The target is a DUF2442 domain-containing protein from Cyanophyceae, or possibly one domain of it: MNTLAIQTDIRVKNVLIHEDAFSVELMDGRTLTTPLAWFPRLLKANPEQLQKWEICGGGYGIHWEEIDEDISTEGLLRGAAAPQNQRQSLV

The starting binder is this nanobody (VHH): DVQLQASGGGSVQAGGSLRLSCVASQNISIFPLLGWYRQVPGSQRERVALIIRDYIEYAGSVEGRFTISRDNAKNSIYLQMNNLKPEDSAVYYCRALDFLSYWGQGTQVTVSS

Modelled complex:
């Protein structure tokens, strides 16, 4: 029986585009769903452009060539866990 | 807020070199993505070079000629541009990204034949 500690792996496994959000599936099994409205370039893009994402940065980045947008998995996780005052200061 | 100040642009002849600098008002070591982008008037901004964690990505058109680097002690990101070509002429923007994107004001690079 292997009792090793749970290992996180925030590299992108897959990206799923929804009507008003996108979901990043991580290699460790977690999924982070983020509203498109948080990324104006993604919100303005048409569905065909949104589907043309590419994994970059050894798995730690997502690139949309036709939209000129890059996202970091670490950045997404950090934003989702940000303290309340950090979220307010971003407005 | 993070402020980014880009500099080092200018005019050079084809085959020349330039070194762009971008100084941040805060510690750049906290950003998971740092990079340089460029834009020619009338076109979309395009990725030139990124640092994501321990990985560096280059646009195919600049690979082997450009080198991105960082100096955390000086809160600075650099782009060494060698063997410049006229098609490299653009406004170059530095970027720092966590969940928000911070952009520099741009620095013009003009390469003449």

Numbering runs sequentially along each chain, with no antibody scheme applied. All structures and binding effects here are computed predictions, not experimental measurements.

The site has an acidic strand (target D68, E69 and D70), a glycine-rich loop (target G57, G58 and Y60), and a largely nonpolar patch near a helix (target W38, F39, G75, L76 and G79). The nanobody initially meets the strand with framework Y37 and R47 and with CDR3 R95. Its CDR2 covers the loop, while CDR1 and CDR3 reach the helix. Each round mutates the best design so far, which I call the working design.

## Round 1: Y55N

Y55N in CDR2 leaves the modelled interaction about the same. Tyrosine lies against target G57, G58 and Y60, whereas asparagine keeps only G57 and hydrogen bonds to its backbone. The new bond may offset the lost packing. Y55 stays.

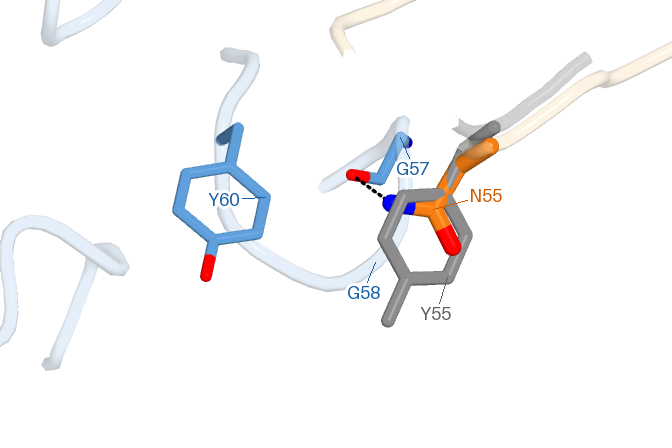
Y55N beside target G57, G58 and Y60, with the old side chain gray, the new one orange and target residues blue. These views use one predicted model apiece and draw its polar contacts as dashes; only those that persist from model to model count as bonds in the text.

## Round 2: F99I and Y102R

With F99I and Y102R together in CDR3, the modelled interaction gets stronger. Phenylalanine rests on target G75 and G79, but isoleucine engages target W38, F39 and L76, which plausibly offer better hydrophobic burial than two glycines. Elsewhere, binder L33 gains contact with target D70, and binder R95 loses its salt bridge to that residue.

Position 102 makes no lasting contact before or after. That suggests F99I matters more, but neither mutation is tested alone. Both enter the working design.

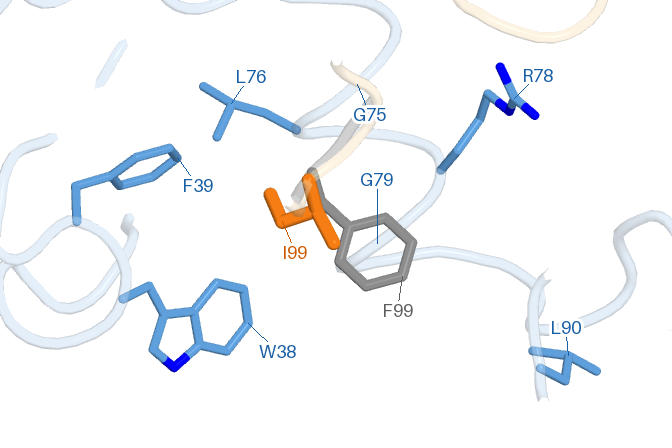
F99I among target W38, F39, G75, L76 and G79.

## Round 3: I99L

I99L makes no appreciable difference to the modelled interaction. Leucine keeps target W38, F39 and L76 and adds G79 and A80, while binder L33 loses target D70. The patch seems to accept either aliphatic shape, and I99 is retained.

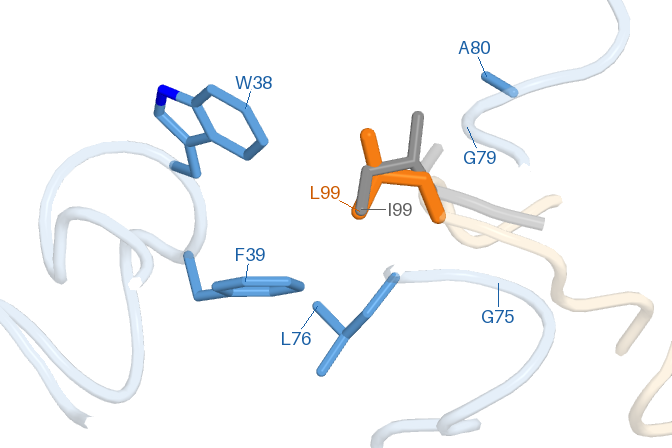
I99L with target W38, F39, L76, G79 and A80.

## Round 4: D98E

D98E in CDR3 weakens the modelled interaction. Aspartate only grazes target G75, while the longer glutamate forms a salt bridge with target R78. However, binder P32 shifts from target S72 to R78, binder I99 loses target L76, and binder E46 loses a backbone hydrogen bond to target D68. These shifts may cost more than the bridge returns, so D98 stays.

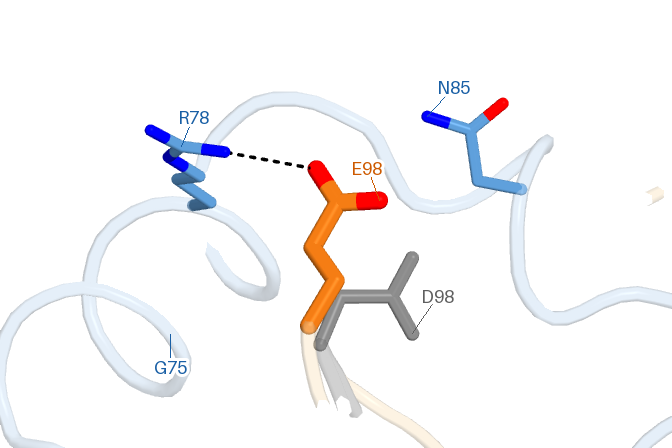
D98E near target G75, R78 and N85.

## Round 5: Y55F

After Y55F, the modelled interaction holds steady. Phenylalanine covers target G57, G58 and Y60 just as tyrosine does, suggesting that the hydroxyl adds little. The working design keeps tyrosine.

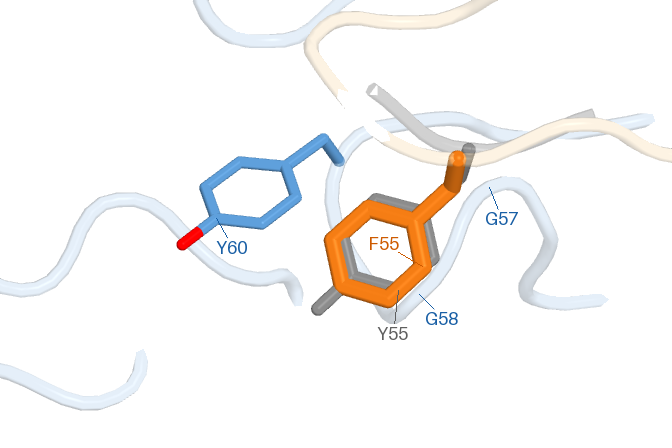
Y55F against target G57, G58 and Y60.

## Round 6: L33M

L33M in CDR1 has essentially no effect on the modelled interaction. Methionine keeps target D70 and adds S72, and binder R95 and L97 gain contacts with that same aspartate. In exchange, binder I30 and E46 lose backbone hydrogen bonds, and binder P32 leaves target S72. The trade appears even, and L33 remains.

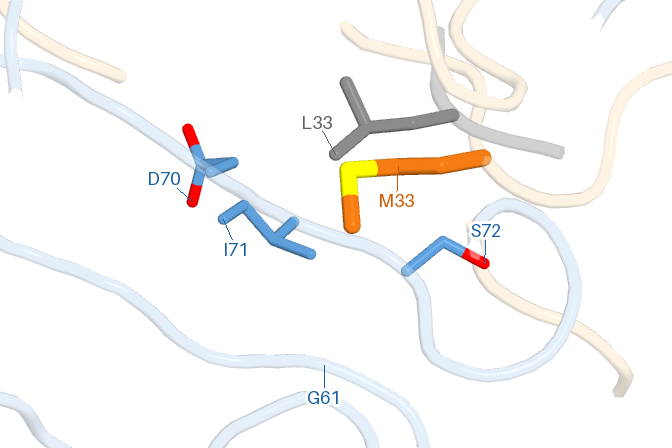
L33M beside target D70, I71 and S72.

## Round 7: L50Y and R53V

Combining L50Y and R53V in CDR2 makes the modelled interaction much weaker. Beforehand, L50 touches target D70, and R53 lies along target Y60 while forming a salt bridge with target E74. Valine cannot supply that charge, but the mutant has no reliably predicted placement, so its contacts cannot be read or the blame divided. Both mutations are dropped.

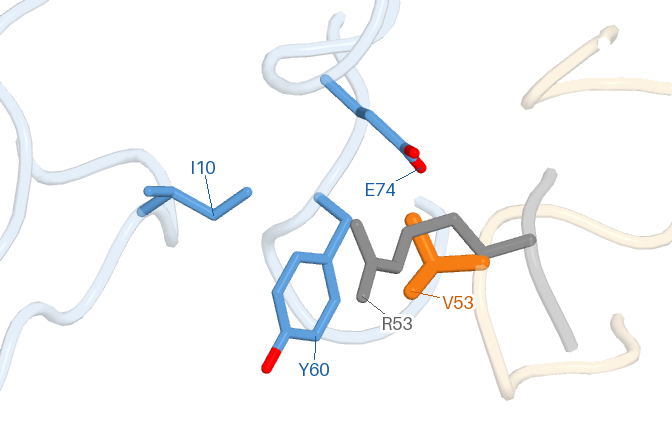
R53V with target I10, Y60 and E74.

## Round 8: R53L

R53L alone sharply weakens the modelled interaction. Leucine still touches target Y60 and E74, but the salt bridge is gone, and binder P32 moves from target S72 to G75 and R78. Nonpolar contact is probably a poor substitute for a positive charge beside this glutamate. R53 stays.

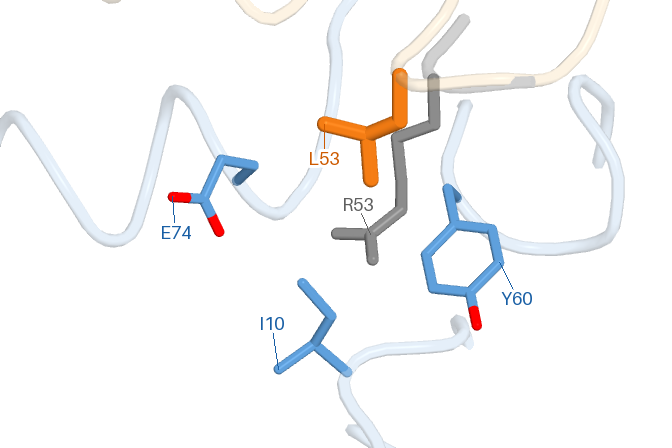
R53L near target I10, Y60 and E74.

## Round 9: D98Q

With D98Q, the modelled interaction gets much weaker. Aspartate just brushes target G75, and glutamine just brushes target G75 and R78, so the contacts do not explain the drop. Taken with D98E, it hints that both short length and negative charge matter here. D98 is kept.

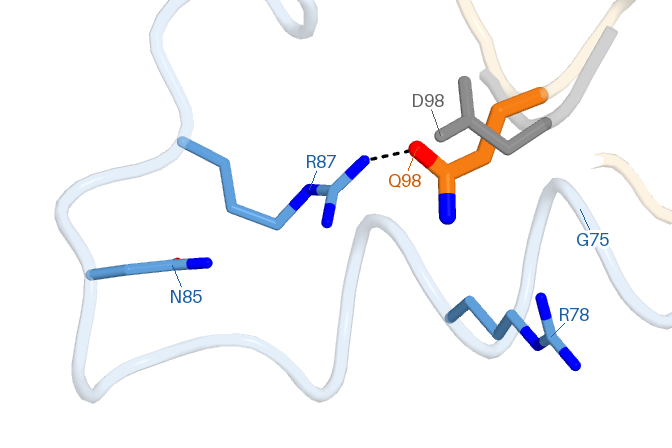
D98Q with target G75, R78, N85 and R87.

## Round 10: E57D

E57D in CDR2 strengthens the modelled interaction. Both acids touch target C56 and hydrogen bond to the backbone of target G57, though aspartate gives up packing against that glycine. Binder P32 also loses target S72, and binder R47 loses its salt bridge with target D70.

The contacts show no obvious gain, but a shorter side chain may hold the same hydrogen bond with less flexibility to surrender. D57 joins the working design.

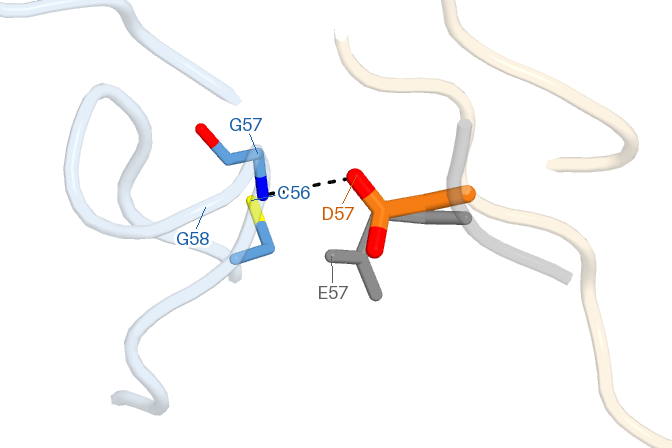
E57D beside target C56, G57 and G58.

## Round 11: Y55H

Y55H leaves the modelled interaction roughly where it is. Histidine meets the same target residues as tyrosine, G57, G58 and Y60, so a smaller, more polar ring seems sufficient. The mutation is not carried forward.

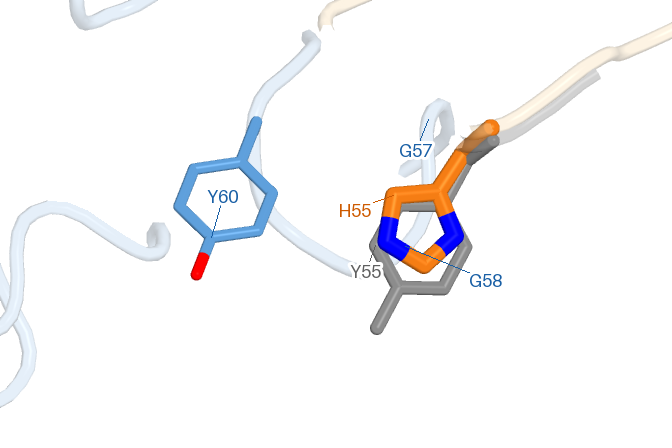
Y55H against target G57, G58 and Y60.

## Round 12: R53L

R53L, now alongside D57, gives a weaker modelled interaction. Leucine again keeps contact with target Y60 and E74 without pairing charges. A new contact between binder Q44 and target D68 apparently cannot compensate, and arginine remains.

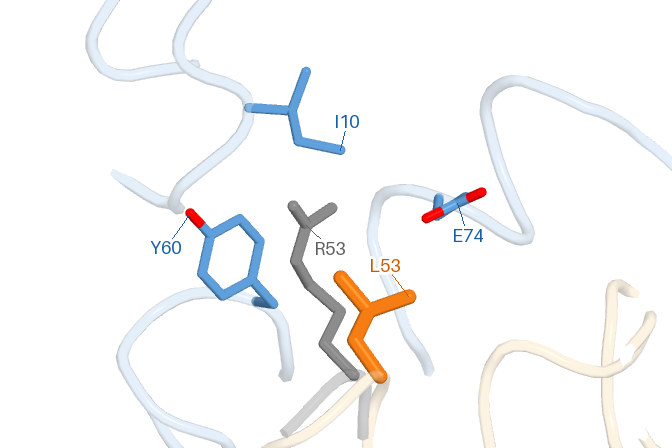
R53L beside target I10, Y60 and E74.

## Round 13: R53S and L100A

When R53S is paired with L100A in CDR3, the modelled interaction becomes far weaker. Serine hardly reaches target Y60 or E74, and alanine loses leucine's contact with target A80. The drop comes despite new contacts for binder Q44 and I52, and despite binder R45 no longer sitting near the like charge of target R41.

Losing the salt bridge at position 53 fits the earlier rounds, but the share due to L100A is unknown. Neither mutation is kept.

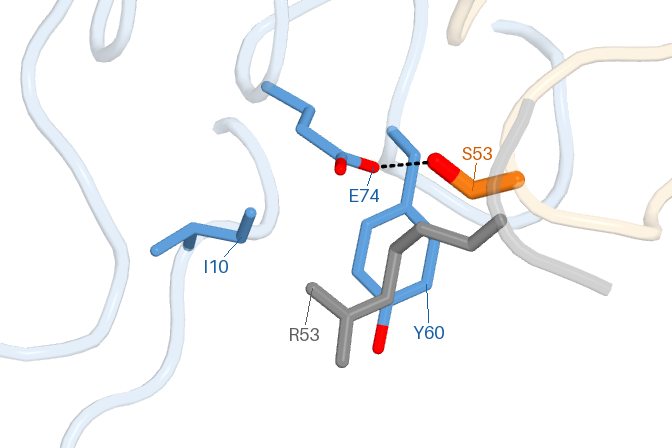
R53S with target I10, Y60 and E74.

## Round 14: L50Y

On its own, L50Y makes the modelled interaction weaker. Tyrosine keeps leucine's contact with target D70, hydrogen bonds to it and reaches target C56. Binder R45 and R95 also gain salt bridges, while binder R47 loses its backbone hydrogen bond to target D68. The larger ring may disturb the fit along the strand, though the contacts alone would suggest a gain. L50 stays.

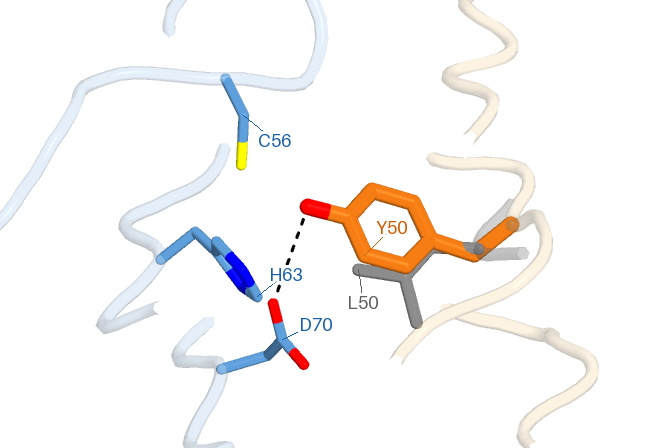
L50Y among target C56, H63 and D70.

## Round 15: D57T

D57T weakens the modelled interaction. Threonine only skims target C56 and G57, losing aspartate's hydrogen bond to the glycine backbone. Its hydroxyl probably lacks the reach or geometry to replace the carboxylate, so D57 is retained.

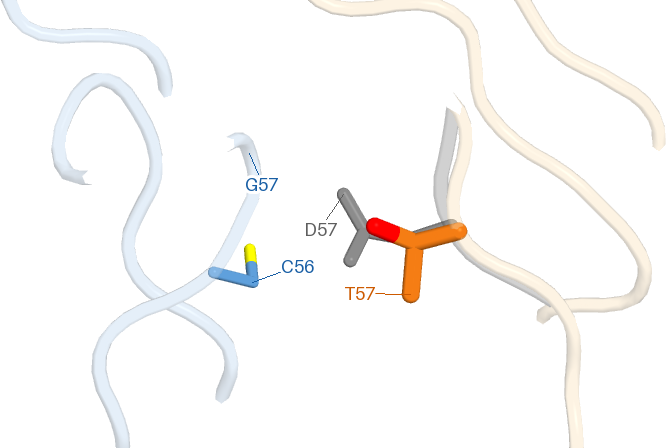
D57T near target C56 and G57.

## Round 16: Y55F

Repeating Y55F with D57 present leaves the modelled interaction essentially unchanged. Either ring sits against target G57, G58 and Y60, so the hydroxyl still looks dispensable. Y55 remains.

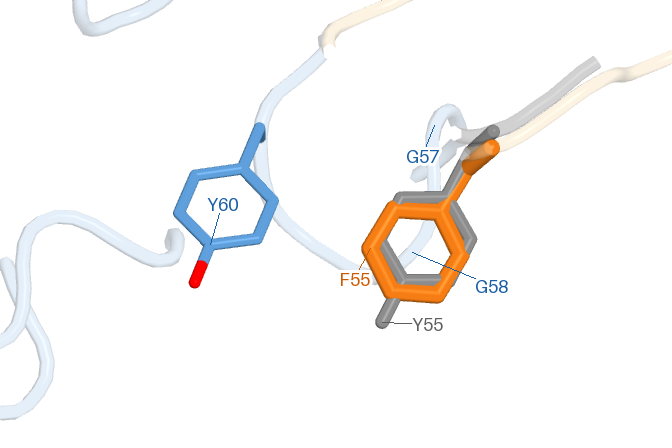
Y55F beside target G57, G58 and Y60.

## Round 17: L97A

With L97A in CDR3, the modelled interaction gets stronger. Leucine by now makes only glancing contact with target D70, I71 and S72, and alanine has no persistent partner. The gains appear at target D68, which picks up packing from binder Y37 and Q44 and a salt bridge from binder R45. Removing bulk may let the framework settle against the acidic strand. A97 goes into the working design.

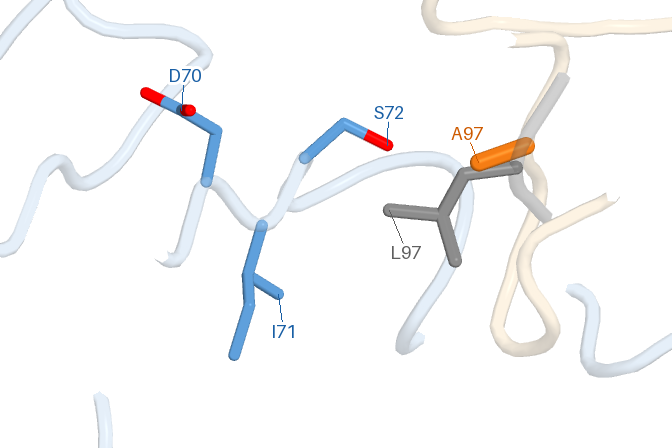
L97A with target D70, I71 and S72.

## Round 18: Y55F

Y55F on the A97 background produces a modelled interaction of similar strength. The ring keeps target G57, G58 and Y60, while binder I99 loses target F39 at no evident cost. The working design is unchanged.

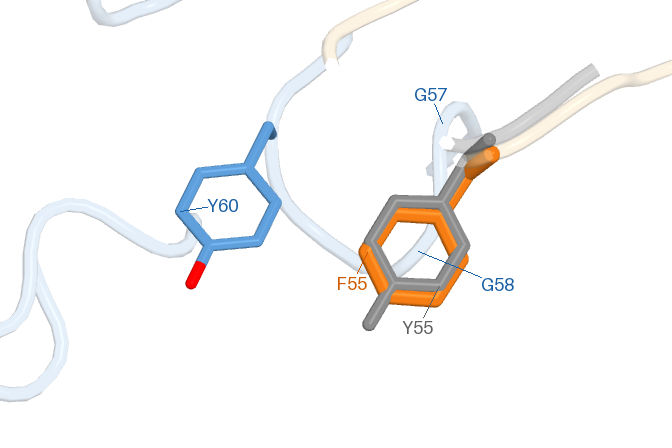
Y55F next to target G57, G58 and Y60.

## Round 19: D57L

D57L leaves the modelled interaction much weaker. Leucine presses against target C56 and G57, but its side chain cannot make aspartate's hydrogen bond. Binder Y37, Q44 and R45 also lose their contacts with target D68, suggesting that this small polar anchor helps position the wider interface. D57 stays.

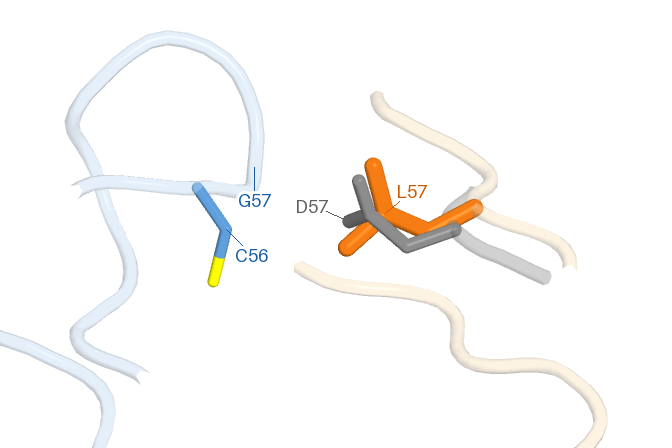
D57L against target C56 and G57.

## The final design and what the target wants

The best design overall carries E57D, L97A, F99I and Y102R: DVQLQASGGGSVQAGGSLRLSCVASQNISIFPLLGWYRQVPGSQRERVALIIRDYIDYAGSVEGRFTISRDNAKNSIYLQMNNLKPEDSAVYYCRAADILSRWGQGTQVTVSS

Its modelled interaction is far stronger than that of the starting nanobody, and its interface is predicted with confidence.

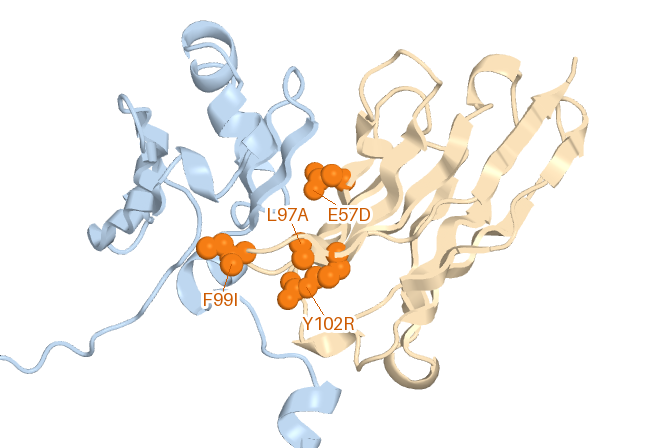
The final complex, with the target pale blue, the binder pale orange and side chains that differ from the start as orange spheres.

The predictions favor a binder that meets the target's acids with positive charge. Binder R53 pairs with target E74, and every variant lacking it fares worse. Binder R45, R47 and R95 pair with target D68, D70 and E69 respectively, supported by hydrogen bonds from binder Y37 and Q44, although none of these five is tested by mutation.

They also favor short acids at binder positions 57 and 98, which in the final model hydrogen bond to the backbones of target G57 and A81. Position 99 suits isoleucine or leucine against target W38, F39 and L76, and position 97 does better with alanine than leucine. Position 55 is tolerant, accepting tyrosine, phenylalanine, histidine or asparagine.

For predicted binding, avoid removing the charge at binder position 53, placing longer or neutral side chains at 57 or 98, or enlarging L50 to tyrosine. An added contact is no guarantee of improvement, so check what the rest of the interface gives up to make it.